# Designing a minibinder for a putative pterin-4-alpha-carbinolamine dehydratase

The target is a putative pterin-4-alpha-carbinolamine dehydratase from bacteria.

Target sequence: MADKMDARQIKEALASLPGWRLNEAYTGIKGDKSPHDAIERAFDFPDFSAAWGFMNRCALEAEKGDHHPDWSNCYNQVVVRLTTHHCGGVSELDFALARRMNAFCNQR

Starting minibinder: GKPFKDLTDYESVDPILQALRIYLKEKAKEGNPDYLDFLAKLDKLYEEKGGKVSLTDLVFFFMEIRKQNLEKFKQVNNDAIDFILDYYDKNLN

In silico complex, binder last:
């Protein structure tokens, strides 16, 4: 089970993770009863095809790691929010997936 | 190989599937029958889709295996996903 990271650990990890930011008031799509930490990034692509291909690669990684994003897609945009609900905040699982998403975004 | 942005989820992934099937058959020869059982499920998907399985179809296939909570296939499922992701890494650069 992944451990919840504190604010200092999150800040340090974010320093090496371009494009992601901390959201300390994340309530999820369903409006969770208590806000908690999540990390989030918006990705922009040339078109829908590129965005969808990115999402499919991310989906494979998420399934392998048994850790899935809260995300949405509108045409060429994908907005991603990562949190670890069983620990009530952000864990290394979120950063591991975020790093893979950044790698997929930079592939040609 | 083509850049990834030229390969949409609407295009067939036949080359990847052919390579994956060969990989799974070789893993099965190492003595784990779960790879044969998994390959049978993958072949059924291929037949159901008329030989034109998309990347999106594969994603849902892997999710359905996990949804069934079959510990039998957990490792095989992950090995197949690793193979596909590695294939993309090698062929998109």
């Amino acid at each position: 089970m992944a451990d919840k990271m504190d604010a200092r650990q999150i800040k340090e990890a974010l320093a090496s993770l371009p494009g992601w930011r901390l959201n300390e008031a994340y309530t999820g799509i369903k409006g969770d009863k208590s806000p908690h930490d999540a990390i989030e990034r918006a990705f922009d692509f040339p078109d829908f095809s590129a965005a969808w291909g990115f999402m499919n690669r991310c989906a494979l990684e998420a399934e392998k790691g048994d850790h899935h994003p809260d995300w949405s897609n509108c045409y060429n945009q994908v907005v991603v929010r990562l949190t670890t609900h069983h620990c009530g905040g952000v864990s290394e699982l979120d950063f591991a997936l975020a790093r893979r998403m950044n790698a997929f975004c930079n592939q040609r | 190989g083509k850049p990834f942005k030229d390969l949409t989820d609407y295009e067939s992934v036949d080359p990847i599937l052919q390579a994956l099937r060969i990989y799974l058959k070789e893993k099965a020869k190492e003595g784990n029958p779960d790879y044969l059982d998994f390959l049978a499920k993958l072949d059924k998907l291929y037949e159901e889709k008329g030989g034109k399985v998309s990347l999106t179809d594969l994603v849902f296939f892997f999710m359905e295996i996990r949804k069934q909570n079959l510990e039998k296939f957990k490792q095989v499922n992950n090995d197949a996903i690793d193979f596909i992701l590695d294939y993309y890494d090698k062929n998109l650069n």

All structures and outcomes here are a model's predictions, and none is a laboratory measurement.

## Binder helices 3 and 4 and the N-terminal region

Round 1 makes the substitution L85V in binder helix 4, and predicted affinity falls. The model cannot place either version on the target with confidence, so there are no reliable contacts to compare. Valine is shorter than leucine and, being beta-branched, less comfortable in a helix, and either property could matter. The starting design remains the template, meaning the best design so far, on which each round builds.

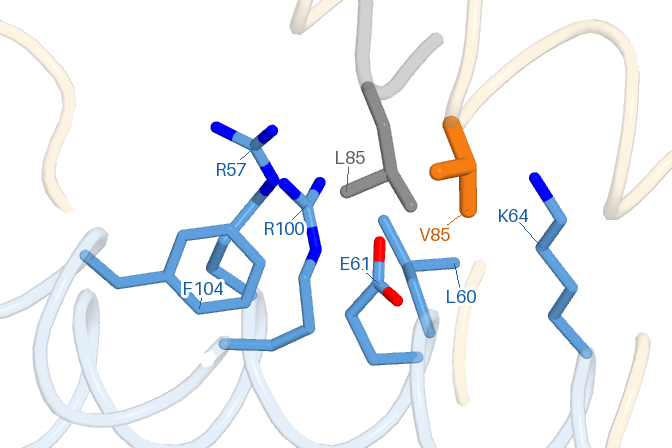
Binder substitution L85V, with the old side chain in gray, the new one in orange, and target residues including R57, L60, E61 and F104 in blue. In every panel, a dashed line is a polar contact in that particular model; only those that persist from model to model count as bonds in the text.

In round 2, F62E in binder helix 3 is predicted to weaken binding. An aromatic ring gives way to a carboxylate, which could cost hydrophobic packing within the binder or against the target. With both poses uncertain, we cannot tell which, and F62 stays.

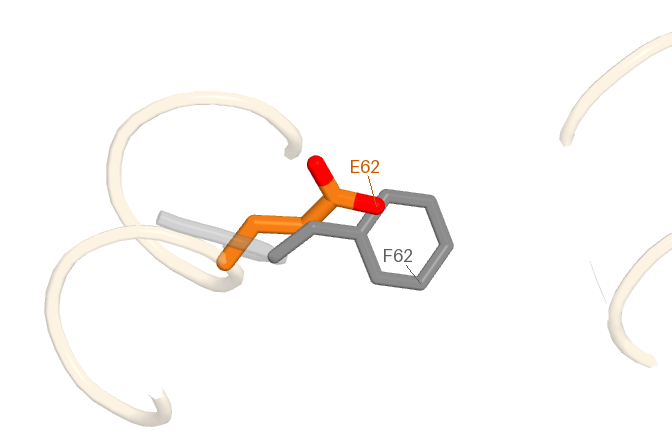
Binder substitution F62E, with the old binder superposed on the new pose and no target residue near enough to draw.

Round 3 tries Y10E in binder helix 1 and leaves predicted affinity about the same. This is another exchange of an aromatic for an acid, again without a dependable pose, but position 10 seems more tolerant of it. The template keeps its tyrosine.

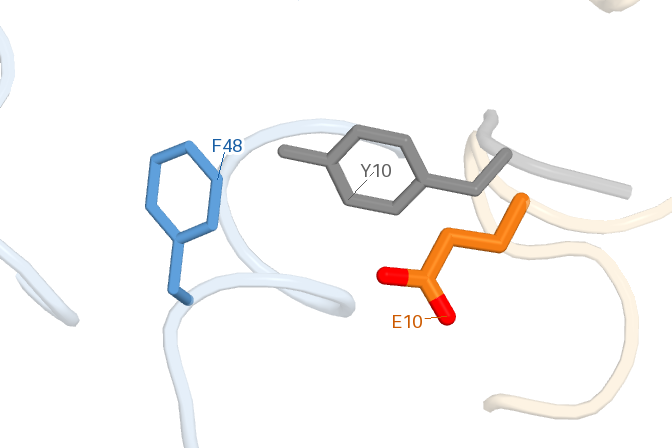
Binder substitution Y10E, shown with target F48.

T8S, in a binder loop, makes no appreciable difference to predicted binding in round 4. Serine retains the hydroxyl and gives up only a methyl group, so a neutral result is chemically reasonable. The docking is still unresolved, and the substitution is not kept.

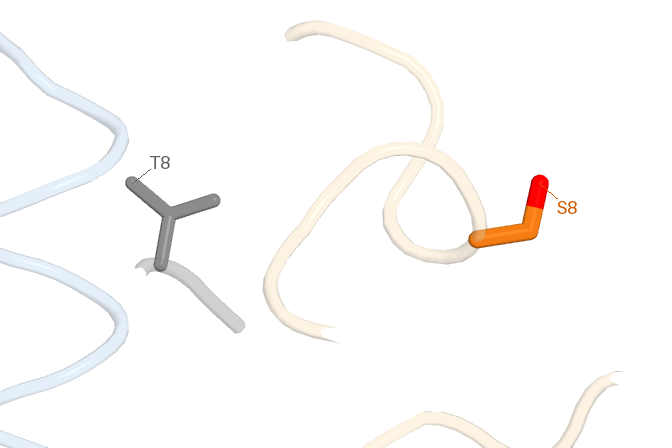
Binder substitution T8S, with the old binder overlaid on the new pose and no target residue within drawing range.

Round 5 combines M63H+I81G, in binder helices 3 and 4, for a predicted loss. Glycine removes a hydrophobic side chain and tends to destabilize a helix, while histidine puts a polar ring where a flexible methionine was. Either could be responsible, and no trustworthy pose helps to separate them. Both are dropped.

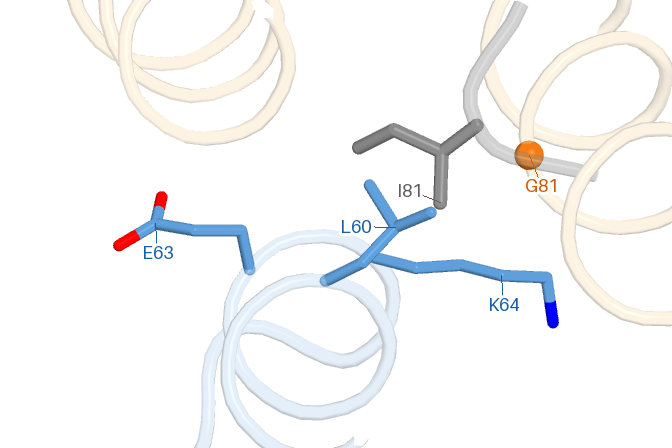
Binder substitution I81G, shown with target L60, E63 and K64.

With R66L in helix 3, the binder of round 6 is less likely to bind, by the model. Losing a positive charge might remove an attraction to acidic target residues, though that is only an inference while the placement is uncertain. The template retains R66.

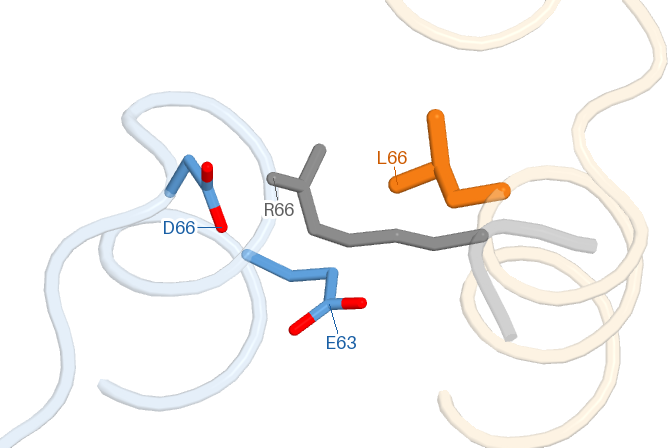
Binder substitution R66L, shown with target E63 and D66.

Round 7 returns to binder position 63 with M63A alone, and predicted affinity rises. The model now settles on a pose, in which the alanine just grazes target E63. A plausible reading is that a small, helix-favoring residue lets helix 3 approach where methionine is too bulky. The histidine of round 5 is compatible with that idea, although it came with another substitution. M63A enters the template.

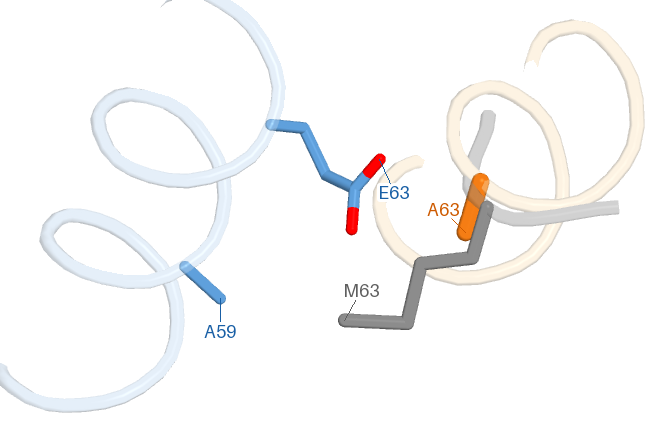
Binder substitution M63A, shown with target A59 and E63.

In round 8, S12Q in binder helix 1 gives a predicted gain. Neither serine nor glutamine makes a persistent contact with the target, and elsewhere binder F4 stops packing against target R57. The contacts do not explain this improvement. Q12 is carried forward alongside A63.

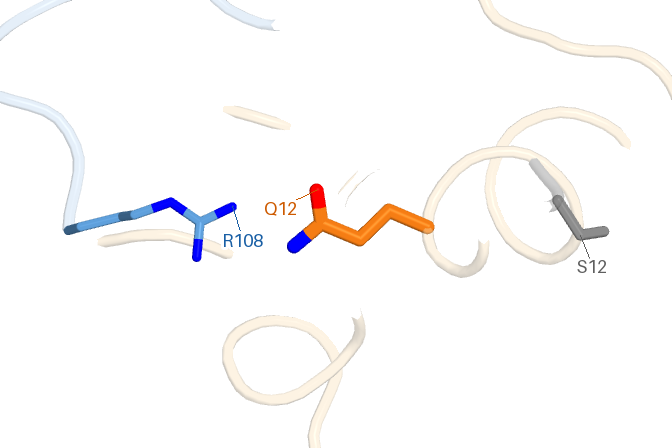
Binder substitution S12Q, shown with target R108 and with the old binder superposed on the new pose.

## The edges of the interface

Round 9 puts N77R into binder helix 4 and is predicted to strengthen binding. The asparagine has no lasting contact with the target, whereas the arginine donates a hydrogen bond to the backbone of target E63. Binder R66 also gains packing against target D66. Arginine probably suits this position because it is long enough to span the gap and brings positive charge toward an acidic patch. The template takes on N77R.

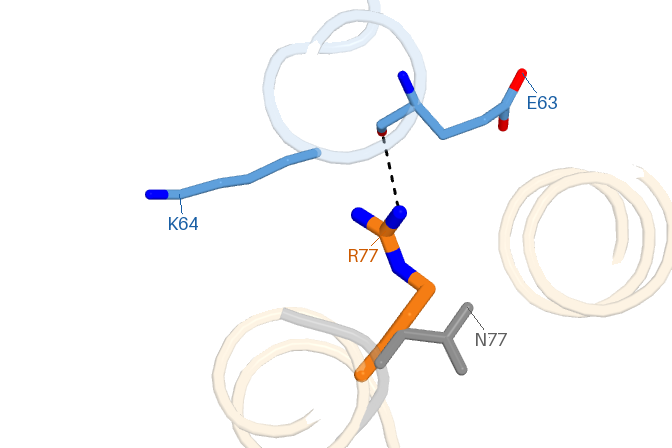
Binder substitution N77R, shown with target E63 and K64.

Round 10 tests L55Y in binder helix 3, and predicted affinity is lower. Leucine rests against target N56 and L60, but tyrosine holds on to N56 only. Farther along the interface, binder R77 gains a hydrogen bond to the backbone of target K64 and a salt bridge to target D66, while binder R66 loses both its packing and its salt bridge with that aspartate. The larger ring may shift the binder enough to rearrange distant contacts, and the new ones apparently do not compensate. L55 stays.

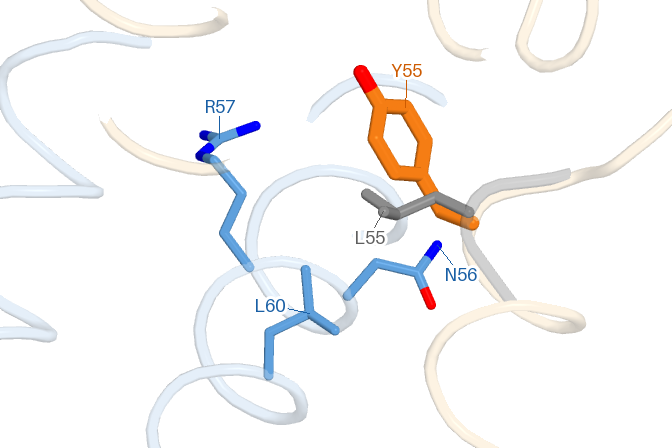
Binder substitution L55Y, shown with target N56, R57 and L60.

L92P, near the end of binder helix 4, brings a large predicted loss in round 11. Leucine packs against target Q107, which proline hardly reaches, and binder R66 no longer packs against target D66. Proline lacks the amide hydrogen that a helical hydrogen bond needs, so distortion of the helix end probably adds to the cost of the lost packing. The template is unchanged.

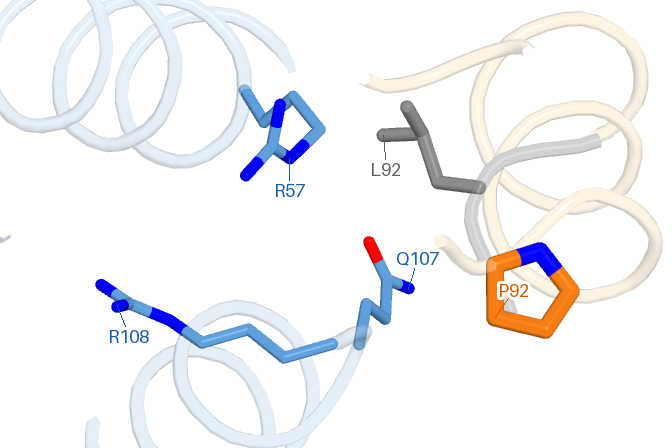
Binder substitution L92P, shown with target R57, Q107 and R108.

## The surface around target L60

Round 12 pairs F62M+N69G, in binder helix 3 and the following loop, and the design is more likely to bind, by the model. Phenylalanine lies against target L60, while methionine only brushes target L60 and E63. Binder position 69 has no stable target contact before or after, but binder R77 gains a salt bridge to target E63. A more flexible side chain at 62 or a more permissive loop at 69 could help that arginine settle. Since neither substitution is tested alone, the credit belongs to the pair, and both join the template.

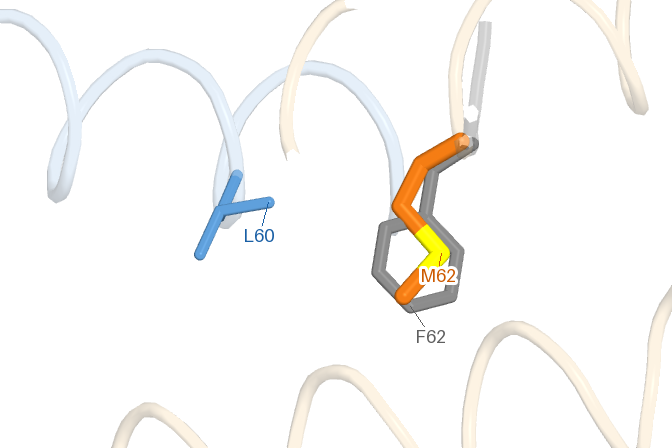
Binder substitution F62M, shown with target L60.

In round 13, V59D in binder helix 3 makes predicted affinity fall sharply. Valine nestles against target N56, A59 and L60, and with aspartate the model no longer finds a convincing pose at all. The likely reason is that a carboxylate would have to shed water against a largely nonpolar patch, with no positive partner among those residues. The template keeps V59.

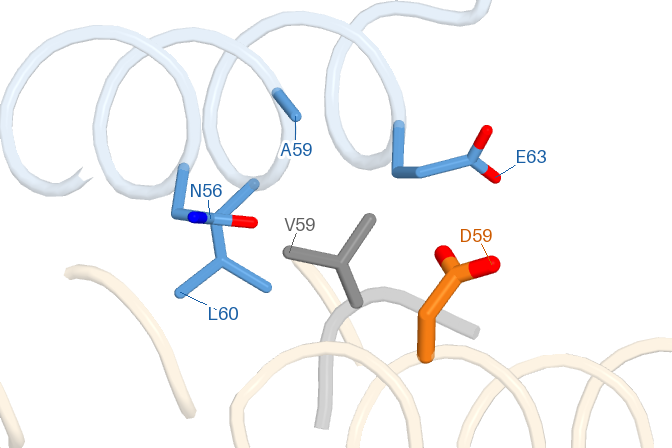
Binder substitution V59D, with the variant overlaid on the earlier design's pose beside target N56, A59, L60 and E63.

Round 14 revisits binder helix 4 with L85N, and the result is a predicted loss. Leucine packs among target R57, L60, E61 and F104, whereas asparagine offers a hydrogen bond to E61 instead. Binder L55 picks up contact with target R57, and binder D89 forms salt bridges to target R57 and R100, yet these additions are not enough. Filling this site with a sizeable nonpolar side chain seems to matter more, which would also account for the shorter valine in round 1. L85 is retained.

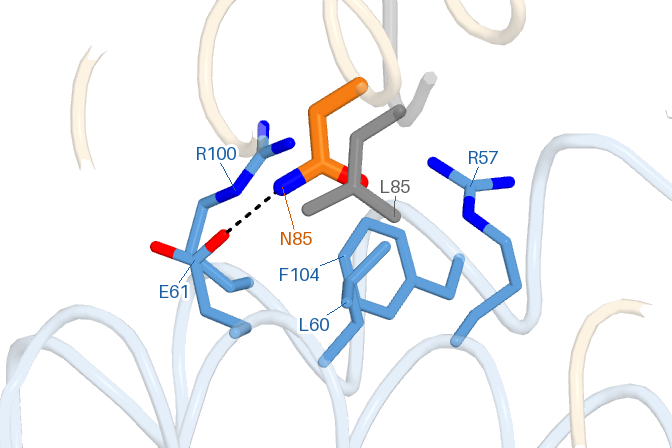
Binder substitution L85N, shown with target R57, L60, E61, R100 and F104.

## Binder helix 4 beside target E63 and K64

N78Q, in binder helix 4, is predicted to weaken binding in round 15. Asparagine packs against target K64, while glutamine hydrogen-bonds to that residue's backbone, and binder R77 gains packing on target E63. These contacts give no clear reason for the loss, though the longer side chain may fit less snugly. N78 remains in the template.

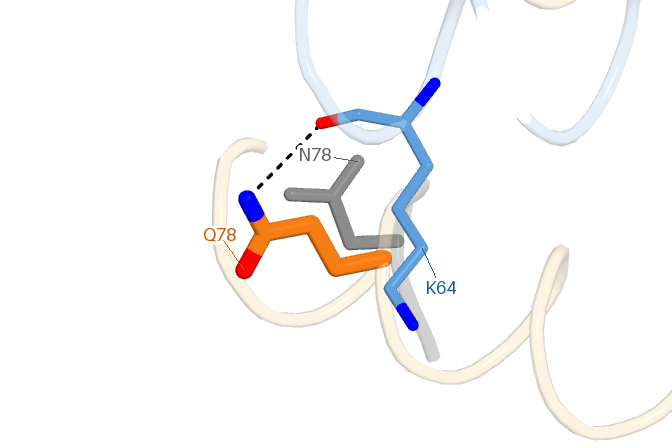
Binder substitution N78Q, shown with target K64.

Round 16 makes R77I+D89Q, both in binder helix 4, and predicted affinity falls. Isoleucine has no sustained target contact, so the arginine's backbone hydrogen bond and salt bridge with target E63 disappear. At binder position 89, a glancing contact with target Q107 becomes a hydrogen bond. Round 9 makes the missing arginine a plausible cause, but the effect of D89Q cannot be separated from it. Neither substitution is kept.

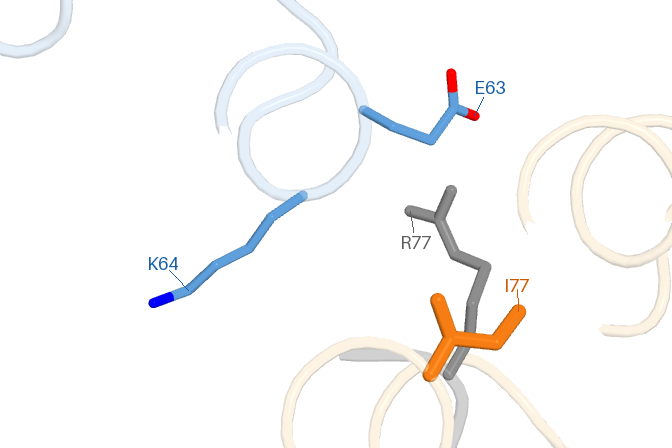
Binder substitution R77I, shown with target E63 and K64.

## The interface as a whole

The best design overall is the template from round 12, which carries S12Q+F62M+M63A+N69G+N77R. Its predicted affinity is far higher than that of the starting design, and the model is confident of its interface.

Final minibinder: GKPFKDLTDYEQVDPILQALRIYLKEKAKEGNPDYLDFLAKLDKLYEEKGGKVSLTDLVFFMAEIRKQGLEKFKQVRNDAIDFILDYYDKNLN

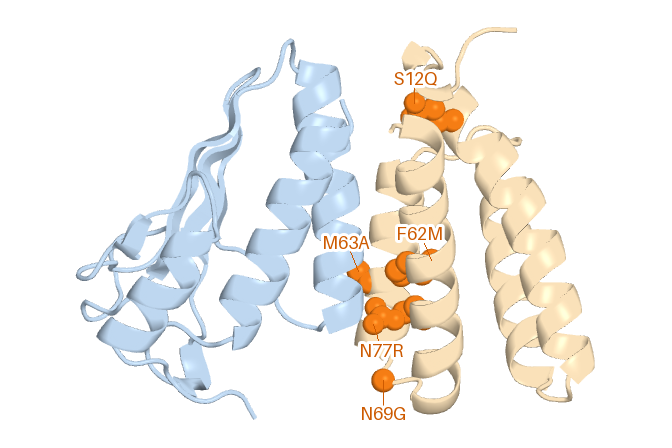
The whole final complex, with the target in pale blue, the binder in pale orange, and side chains that differ from the start as orange spheres.

The predictions favor a binder that lays helices 3 and 4 across target L60 and surrounds it with nonpolar side chains. Binder V59 covers target N56, A59 and L60, binder I81 meets target L60 and K64, and binder L85 sits among target R57, L60, E61 and F104. Toward the edges, leucine is preferred to the alternatives tried at binder positions 55 and 92, against target N56 and Q107 respectively.

At the acidic patch, the model favors long, positively charged side chains with a small residue nearby. Binder R66 forms salt bridges to target E63 and D66, binder R77 engages both the backbone and the carboxylate of target E63, and binder A63 packs against that same glutamate. Next door, asparagine is preferred to glutamine at binder position 78, against target K64.

Other modelled contacts are untested by substitution: binder T56 hydrogen-bonds to target W52 and N56, binder D82 forms a salt bridge with target K64, and binder Y88 leans on target R57. Binder Q12 and the pair of M62 and G69 are favored despite having little or no direct contact.

The predictions argue most strongly against aspartate at binder position 59 and proline at 92. They also disfavor a shorter or polar residue at 85, a bulky tyrosine at 55, and replacing the interface arginines with hydrophobic residues. Extra hydrogen bonds and salt bridges do not by themselves bring a predicted gain here: the favored design keeps its nonpolar center filled and adds charge pairing around it.